User: The target is a lipoyl-binding domain-containing protein from an Actinomycetes bacterium: MIEVFVPEMENEGQDVYIVDWFKEVGDSISEGDPLLEVMTDKANIEIPSPVTGTLTARNFEIDDRVTPGAALAAIEPA

The starting antibody Fv is: VH: EVQLVESGGGLVKPGGSLRLSCAASGFTFLRYHMHWVRQAPGKGLEWVSSITSLSYRAYYADSVKGRFTISRDNSGNSLFLQMNSLRVEDTAVYYCARENYDKTESGIVAYIYNWGQGTLVTVSS VL: QSVLTQTPSASGTPGQRVTISCSGSRSSFGSDGIYWFQQFPGAAPQLLIYRGDIRSSGVPARFSGSKSDTSASLAISGLRSEDEAHYYCAAREDRNSGHVFGGGTKVTVL

Predicted structure:
Amino acid sequence: MIEVFVPEMENEGQDVYIVDWFKEVGDSISEGDPLLEVMTDKANIEIPSPVTGTLTARNFEIDDRVTPGAALAAIEPA
Amino acid sequence: EVQLVESGGGLVKPGGSLRLSCAASGFTFLRYHMHWVRQAPGKGLEWVSSITSLSYRAYYADSVKGRFTISRDNSGNSLFLQMNSLRVEDTAVYYCARENYDKTESGIVAYIYNWGQGTLVTVSS
Amino acid sequence: QSVLTQTPSASGTPGQRVTISCSGSRSSFGSDGIYWFQQFPGAAPQLLIYRGDIRSSGVPARFSGSKSDTSASLAISGLRSEDEAHYYCAAREDRNSGHVFGGGTKVTVL
């Protein structure tokens, strides 16, 4: 199981907000594919999947506030 | 300053097609969900369609599903509405509108805030 | 489908207080709160109140909003002739990008 995070450079210790999810739990995803979009204090960014596998958890809903360091999702590697 | 300018309205016969455009300026277009809202003459506001900031999802009112297609070009700061199989009841002023967001401790709160001045679509024999 | 129901009209003389109601289901009112537009003839709507009771920039203090679980109101105190317009309540439907509008209230200044 691989957890997905906001890159540290992008959040700079600030909260981020979930804007959209591009995959549902149970969907297959390839490494580098867009998984979700978050709003930071500077920009909206796409978060790609770090691995090829199956999305097993989405830890936040659209609109949710996410504190620094929280895992956004879990992926079971193929 | 946020500006939204609609164009492409006009007179069309029932069954015809029309493509509306909305030119956006004064903000980072790709950060915002965008909407079309219409108002028939002498009537209230009716939400028509929306598209997410990066175009991954589009939503439609039941009255236009299958006939209208929303799209956007983020590099050209433009929103579009392709209207096919037009009906007399589609006669309205069509507004381009931007969703605004407040960041709160409980999450994002969203509301429609910025509107264009509208473009008139008339569907008549 | 979510429906917001507004009183269809309201009237008053200059200086009076006019109240407009908006009602719906708990799901229509959501966590985002009701927001309100003012629309003059021939013009686009303009945001007046959002999140139930917060005035948009430049909106006079004589406009105020309130809400409960299934209803909201807009009050205009010290009514002026320039307040004659249509007023719409609106809400965001869930997390999908849809919004719903009330049928509108015409305010007439006598």

Where do they meet?

Advisor: Every structure and binding effect here comes from computation, not experiment. Numbering is sequential along each chain; binder residues carry VH or VL, and target residues have no prefix.

The site is mostly strands. It mixes acidic D20, E37, E46 and D63 with packing surfaces at Y17, M39, F22 and P34. Each candidate builds on the best design so far, called the reference.

User: Are VH S53L and VH Y56F expected to enhance or reduce affinity?

Advisor: They are expected to reduce it. In CDR-H2, VH S53 hydrogen-bonds to E37, while VH Y56 bonds to E46 and rests against F22 and P34. The candidate has no reliable pose, but losing both hydroxyls plausibly costs those bonds.

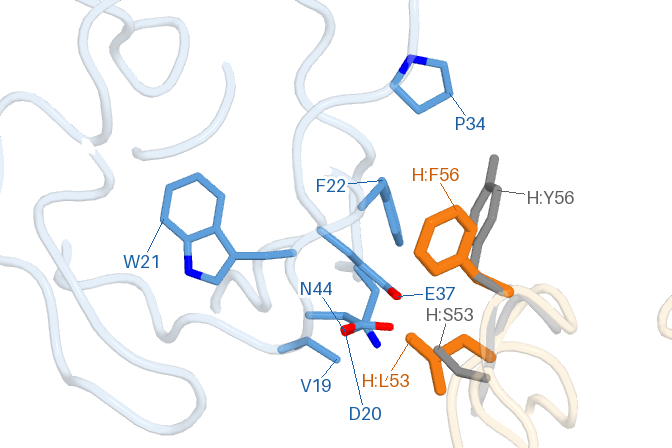
VH S53L and VH Y56F on the reference pose near F22, P34 and E37, with old side chains gray, new ones orange and target residues blue. Only one of the repeated predictions is pictured each time, with dashes for its possible hydrogen bonds; a bond that most other predictions lack is treated as absent in the text.

User: Does VH K103N make the binder less effective?

Advisor: Yes, predicted binding is weaker. VH K103 in CDR-H3 lies against Y17 and M39. The new placement is uncertain, but asparagine may be too short and polar to cover them.

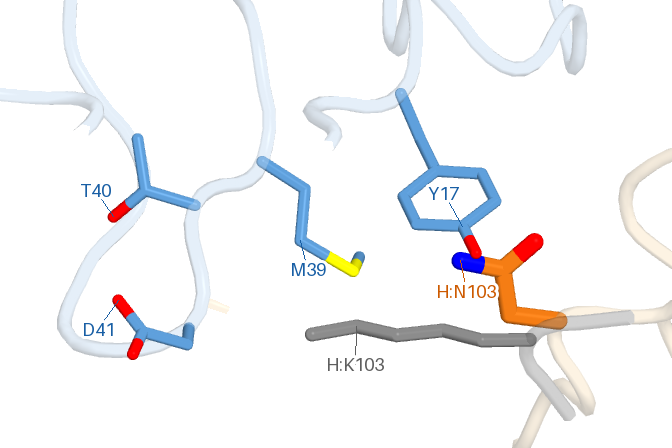
VH K103N on the reference pose beside Y17 and M39.

User: Do VH L54R, VH Y56M and VL R95V loosen the hold?

Advisor: Yes, the modelled hold is reduced. They alter VH L54 against E37 and E46, the VH Y56 ring against F22, and CDR-H3's neighboring loop CDR-L3, where VL R95 meets I62. Without a dependable structure, the cause stays open.

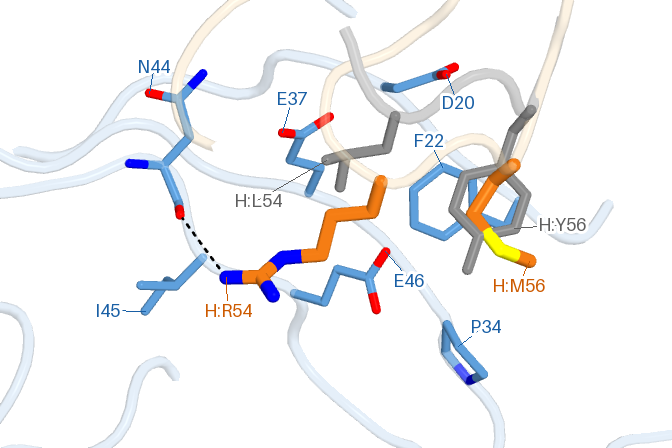
VH L54R and VH Y56M near F22, E37 and E46.

User: Which way do VH Y56D, VH R57L and VH Y101F move affinity?

Advisor: It is expected to fall. VH R57 in CDR-H2 pairs with D20 and bonds to the W21 backbone; VH Y101 in CDR-H3 touches M39. The new geometry is unresolved, but removing a positive charge and adding a negative one probably suits this acidic surface poorly.

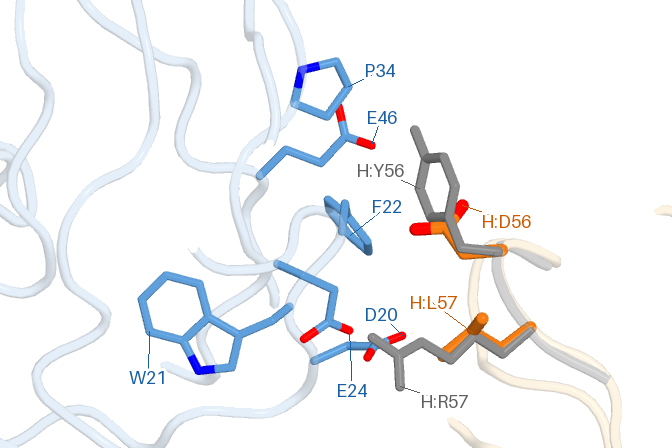
VH R57L and VH Y56D on the reference pose near D20, F22 and E46.

User: Is the binder less effective with VH T104D, VH G107P and VH I108K?

Advisor: Yes, it is predicted to be. In CDR-H3, VH T104 and VH G107 only graze the target, whereas VH I108 nestles against Y17, M39 and D63 and shares a backbone hydrogen bond with D63. Charge there, or proline next door, could disturb the fit, though no trustworthy pose shows it.

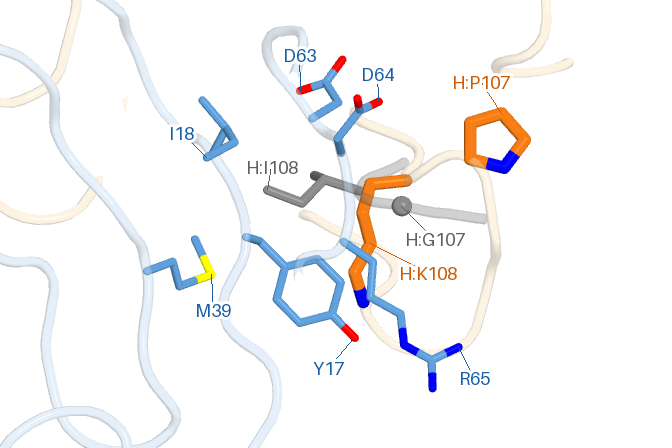
VH I108K and VH G107P on the reference pose near Y17, M39 and D63.

User: Do VH L54K and VH I108L weaken the hold?

Advisor: No, the computed hold becomes firmer, and this candidate replaces the start as the reference. VH K54 forms a salt bridge with E37, where leucine only packed, and VH L108 keeps isoleucine's contacts. The VH T104 backbone gains a bond to Y17, while VH Y56 loses P34 and its E46 bond. The charge pair may help, but neither change is isolated.

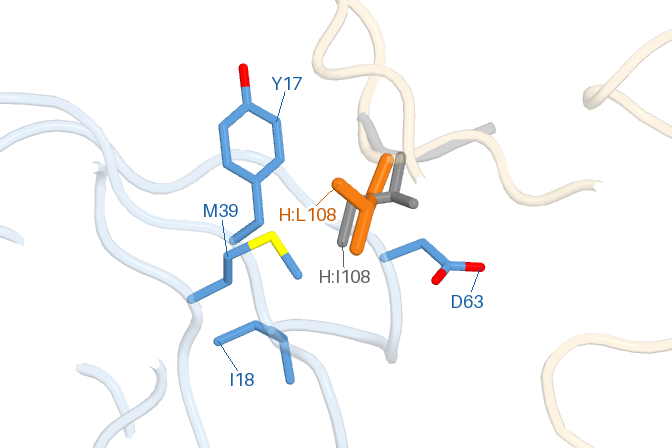
VH I108L beside Y17, M39 and D63.

User: Should VH R57S and VH T104L raise or lower affinity?

Advisor: They are expected to lower it sharply. VH R57 now pairs with D20 and E24 and bonds to the W21 backbone, despite the target's nearby R58. Serine probably cannot replace that. VH T104 bonds through its backbone, so leucine's role is unclear without a settled pose.

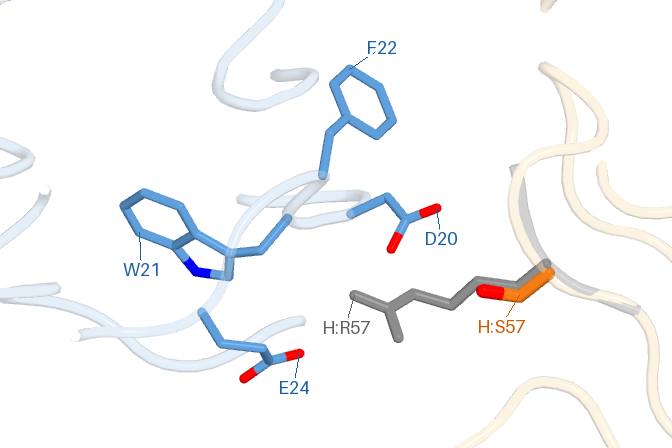
VH R57S on the reference pose near D20, W21 and E24.

User: Do VH K54E, VH Y56M and VH R57L render the binder less effective?

Advisor: Yes, far less, by prediction. They remove the charges that pair with E37, D20 and E24, plus the ring against F22. Glutamate may also repel E37, although its placement is uncertain.

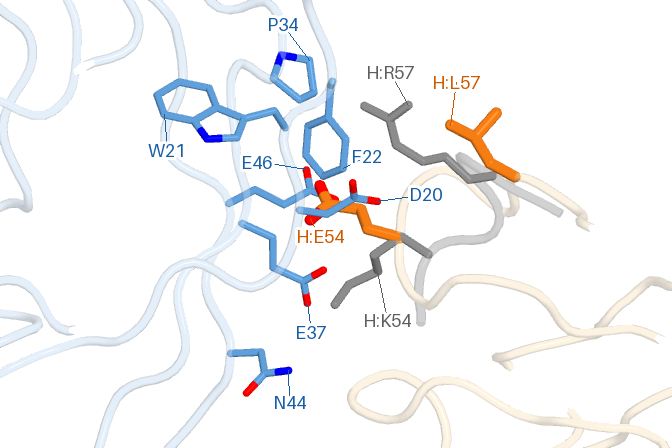
VH R57L and VH K54E on the reference pose near D20 and E37.

User: Do VH L108W and VL R92K reduce the hold?

Advisor: Yes, the predicted hold drops greatly, and no clear pose emerges. Tryptophan may crowd leucine's place against Y17 and M39, and lysine may not reproduce the salt bridge from VL R92, in CDR-L3, to D63.

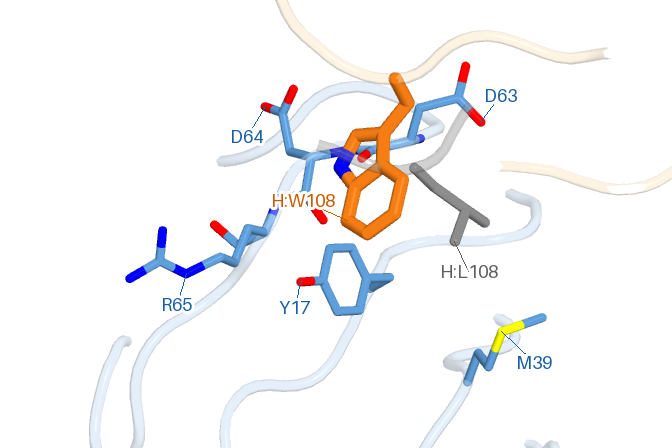
VH L108W on the reference pose near Y17, M39 and D63.

User: Are VH R57K, VH L108A and VL N96S affinity-enhancing or affinity-reducing?

Advisor: They are expected to be strongly reducing. VL N96 in CDR-L3 merely brushes I62, so the others are likelier causes, though the structure is uncertain. Alanine offers Y17 and M39 little surface, and lysine keeps arginine's charge without its broad hydrogen-bonding group.

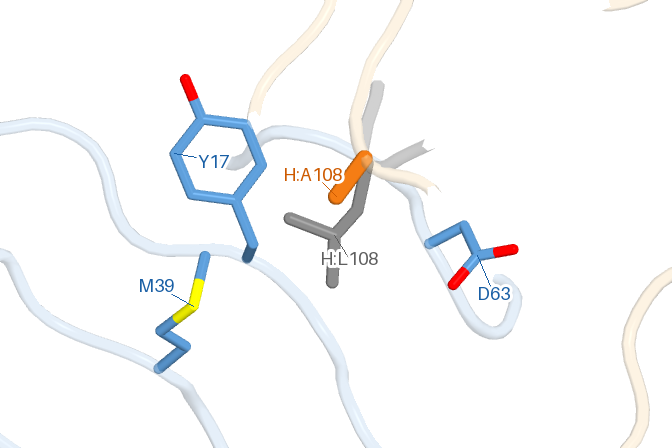
VH L108A beside Y17, M39 and D63.

User: Does VH R57Y alone make binding less effective?

Advisor: Yes, computed binding is much weaker. Tyrosine cannot form arginine's salt bridges to D20 and E24. No firm pose is available, but this single change suggests that arginine's charge or shape matters.

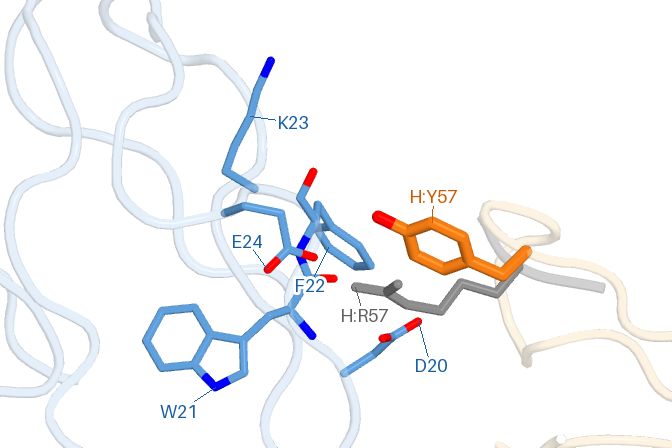
VH R57Y on the reference pose near D20, W21 and E24.

User: Do VH Y56T, VH Y101F and VL R95G loosen the hold?

Advisor: Yes, the modelled hold is far looser. VL R95 now bonds to the I62 backbone and pairs with D63, and glycine has no side chain to offer. Threonine probably covers F22 less well, while phenylalanine retains a ring for M39. The candidate cannot be placed reliably, so these remain inferences.

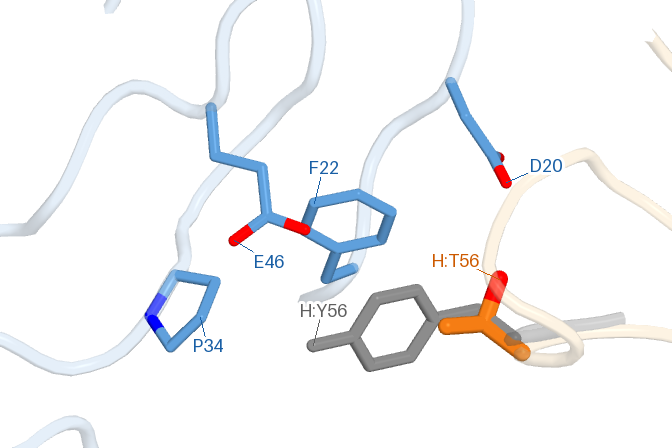
VH Y56T on the reference pose near F22 and P34.

User: Do VH Y56R, VL R95T and VL N96F enhance or reduce affinity?

Advisor: A reduction is expected. VH R56 keeps F22, adds P34 and pairs with E46, but VH K54 loses its E37 salt bridge. Neither VL T95 nor VL F96 touches the target steadily, so losses at E37, I62 and D63 may outweigh the gain.

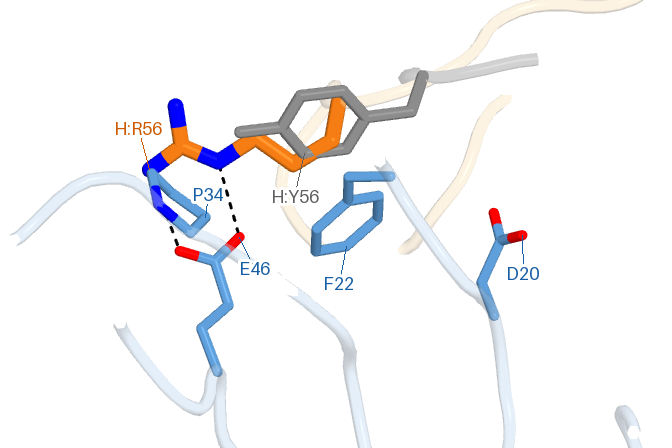
VH Y56R beside F22, P34 and E46.

User: Does VH H33Y render the binder less effective?

Advisor: No, it is predicted to be more effective and becomes the reference. This CDR-H1 histidine scarcely reaches V19; tyrosine fits against V19, D20 and E37 and hydrogen-bonds to both acids. Its reach and hydroxyl probably explain the gain. Nearby, VH K54 and VH R57 lose their salt bridges to E37 and D20, but gain E46 packing and a bond to the F22 backbone, respectively.

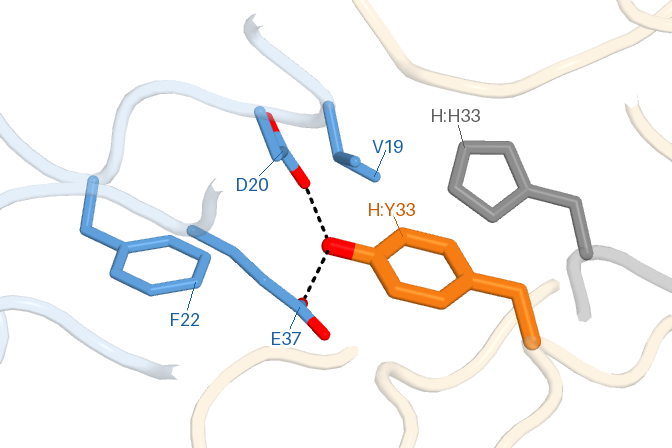
VH H33Y beside V19, D20 and E37.

User: Do VH Y101F, VH S106E and VL R92K weaken the hold?

Advisor: Yes, the predicted hold is much weaker. VH Y101 rests on M39, VH S106 in CDR-H3 has no stable contact, and VL R92 pairs with D63. Disturbing that pair is a possible cause, with no dependable pose to confirm it.

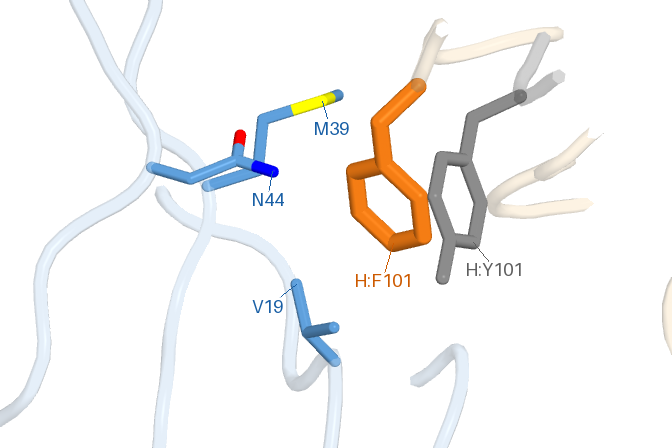
VH Y101F near V19, M39 and N44.

User: Should VH Y101F, VH S106E and VH A110R raise or lower affinity?

Advisor: They are expected to raise it, giving a new reference. VH F101 keeps M39, and VH E106 makes no lasting contact. Where alanine had no steady partner, VH R110 in CDR-H3 reaches the V19 backbone and pairs with D63. VH R31 in CDR-H1 also gains bonds to T40 and N44. Since the previous candidate shares two changes, the difference points to adding VH R110, retaining VL R92, or both.

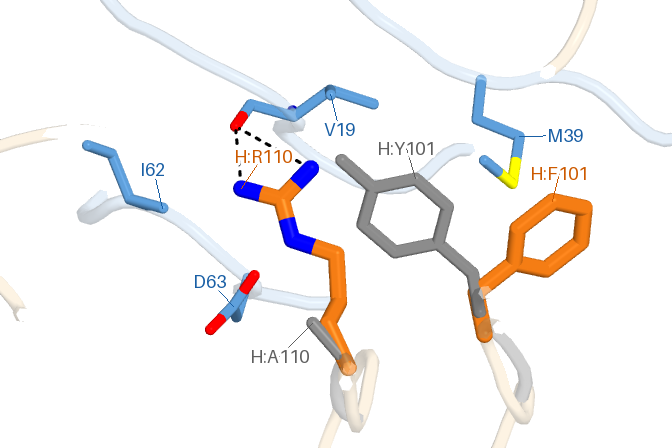
VH A110R and VH Y101F near V19, M39 and D63.

User: Is binding less effective with VH S53T, VH G107K and VL S97Q?

Advisor: No, modelled binding improves, and these changes are kept. VH T53 preserves serine's E37 bond and trades its N44 bond for packing. VH K107 leans on D63, which glycine only skimmed. VL Q97 in CDR-L3 keeps serine's D20 bond and adds one to the V19 backbone. VH E106 gains a backbone bond with R65, while VH R31 loses one to N44. No single change can take the credit.

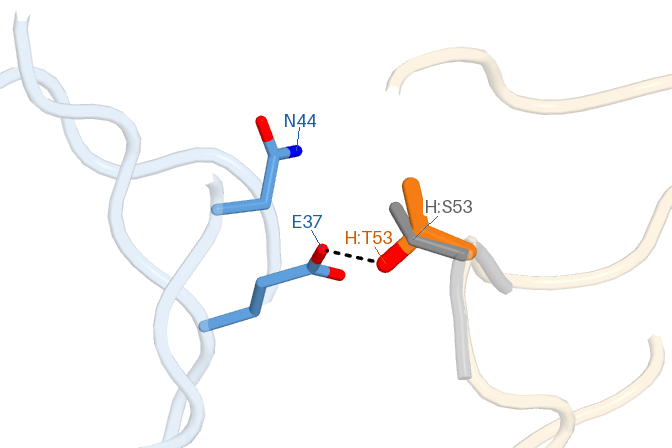
VH S53T beside E37 and N44.

User: Which design is best overall?

Advisor: That last candidate, predicted to bind far better than the start. It carries VH H33Y, S53T, L54K, Y101F, S106E, G107K, I108L and A110R, plus VL S97Q.

Its sequence is: VH: EVQLVESGGGLVKPGGSLRLSCAASGFTFLRYYMHWVRQAPGKGLEWVSSITTKSYRAYYADSVKGRFTISRDNSGNSLFLQMNSLRVEDTAVYYCARENFDKTEEKLVRYIYNWGQGTLVTVSS VL: QSVLTQTPSASGTPGQRVTISCSGSRSSFGSDGIYWFQQFPGAAPQLLIYRGDIRSSGVPARFSGSKSDTSASLAISGLRSEDEAHYYCAAREDRNQGHVFGGGTKVTVL

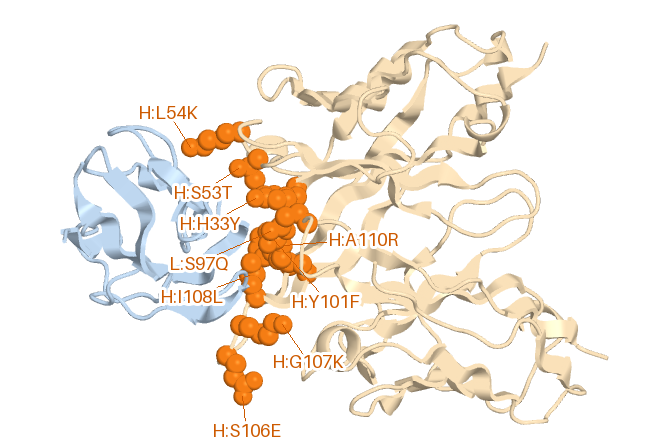
The final complex, with the target pale blue, the binder pale orange and side chains that differ from the start as orange spheres.

User: What does this target want from a binder?

Advisor: The predictions favor hydrogen-bond donors and positive charges facing its acids. Around D20 and E37, that means tyrosine at VH 33, a small hydroxyl side chain at VH 53 and a polar one at VL 97. Around D63, it means arginines at VH 110 and VL 92. Arginine is also favored at VH 57, although it ends up against F22 and its backbone, so charge is probably only part of its value.

For packing, they favor rings at VH 56 against F22 and P34 and at VH 101 against M39. Over Y17 and M39, they favor a medium aliphatic side chain at VH 108 and the long lysine at VH 103, which also pairs with D41 in the final design.

They argue against replacing VH R57 or shortening VH K103. With less certainty, because the changes come in groups, they also disfavor acids at VH 54 or VH 56, tiny, bulky or charged residues at VH 108, and replacing VL R92 or VL R95.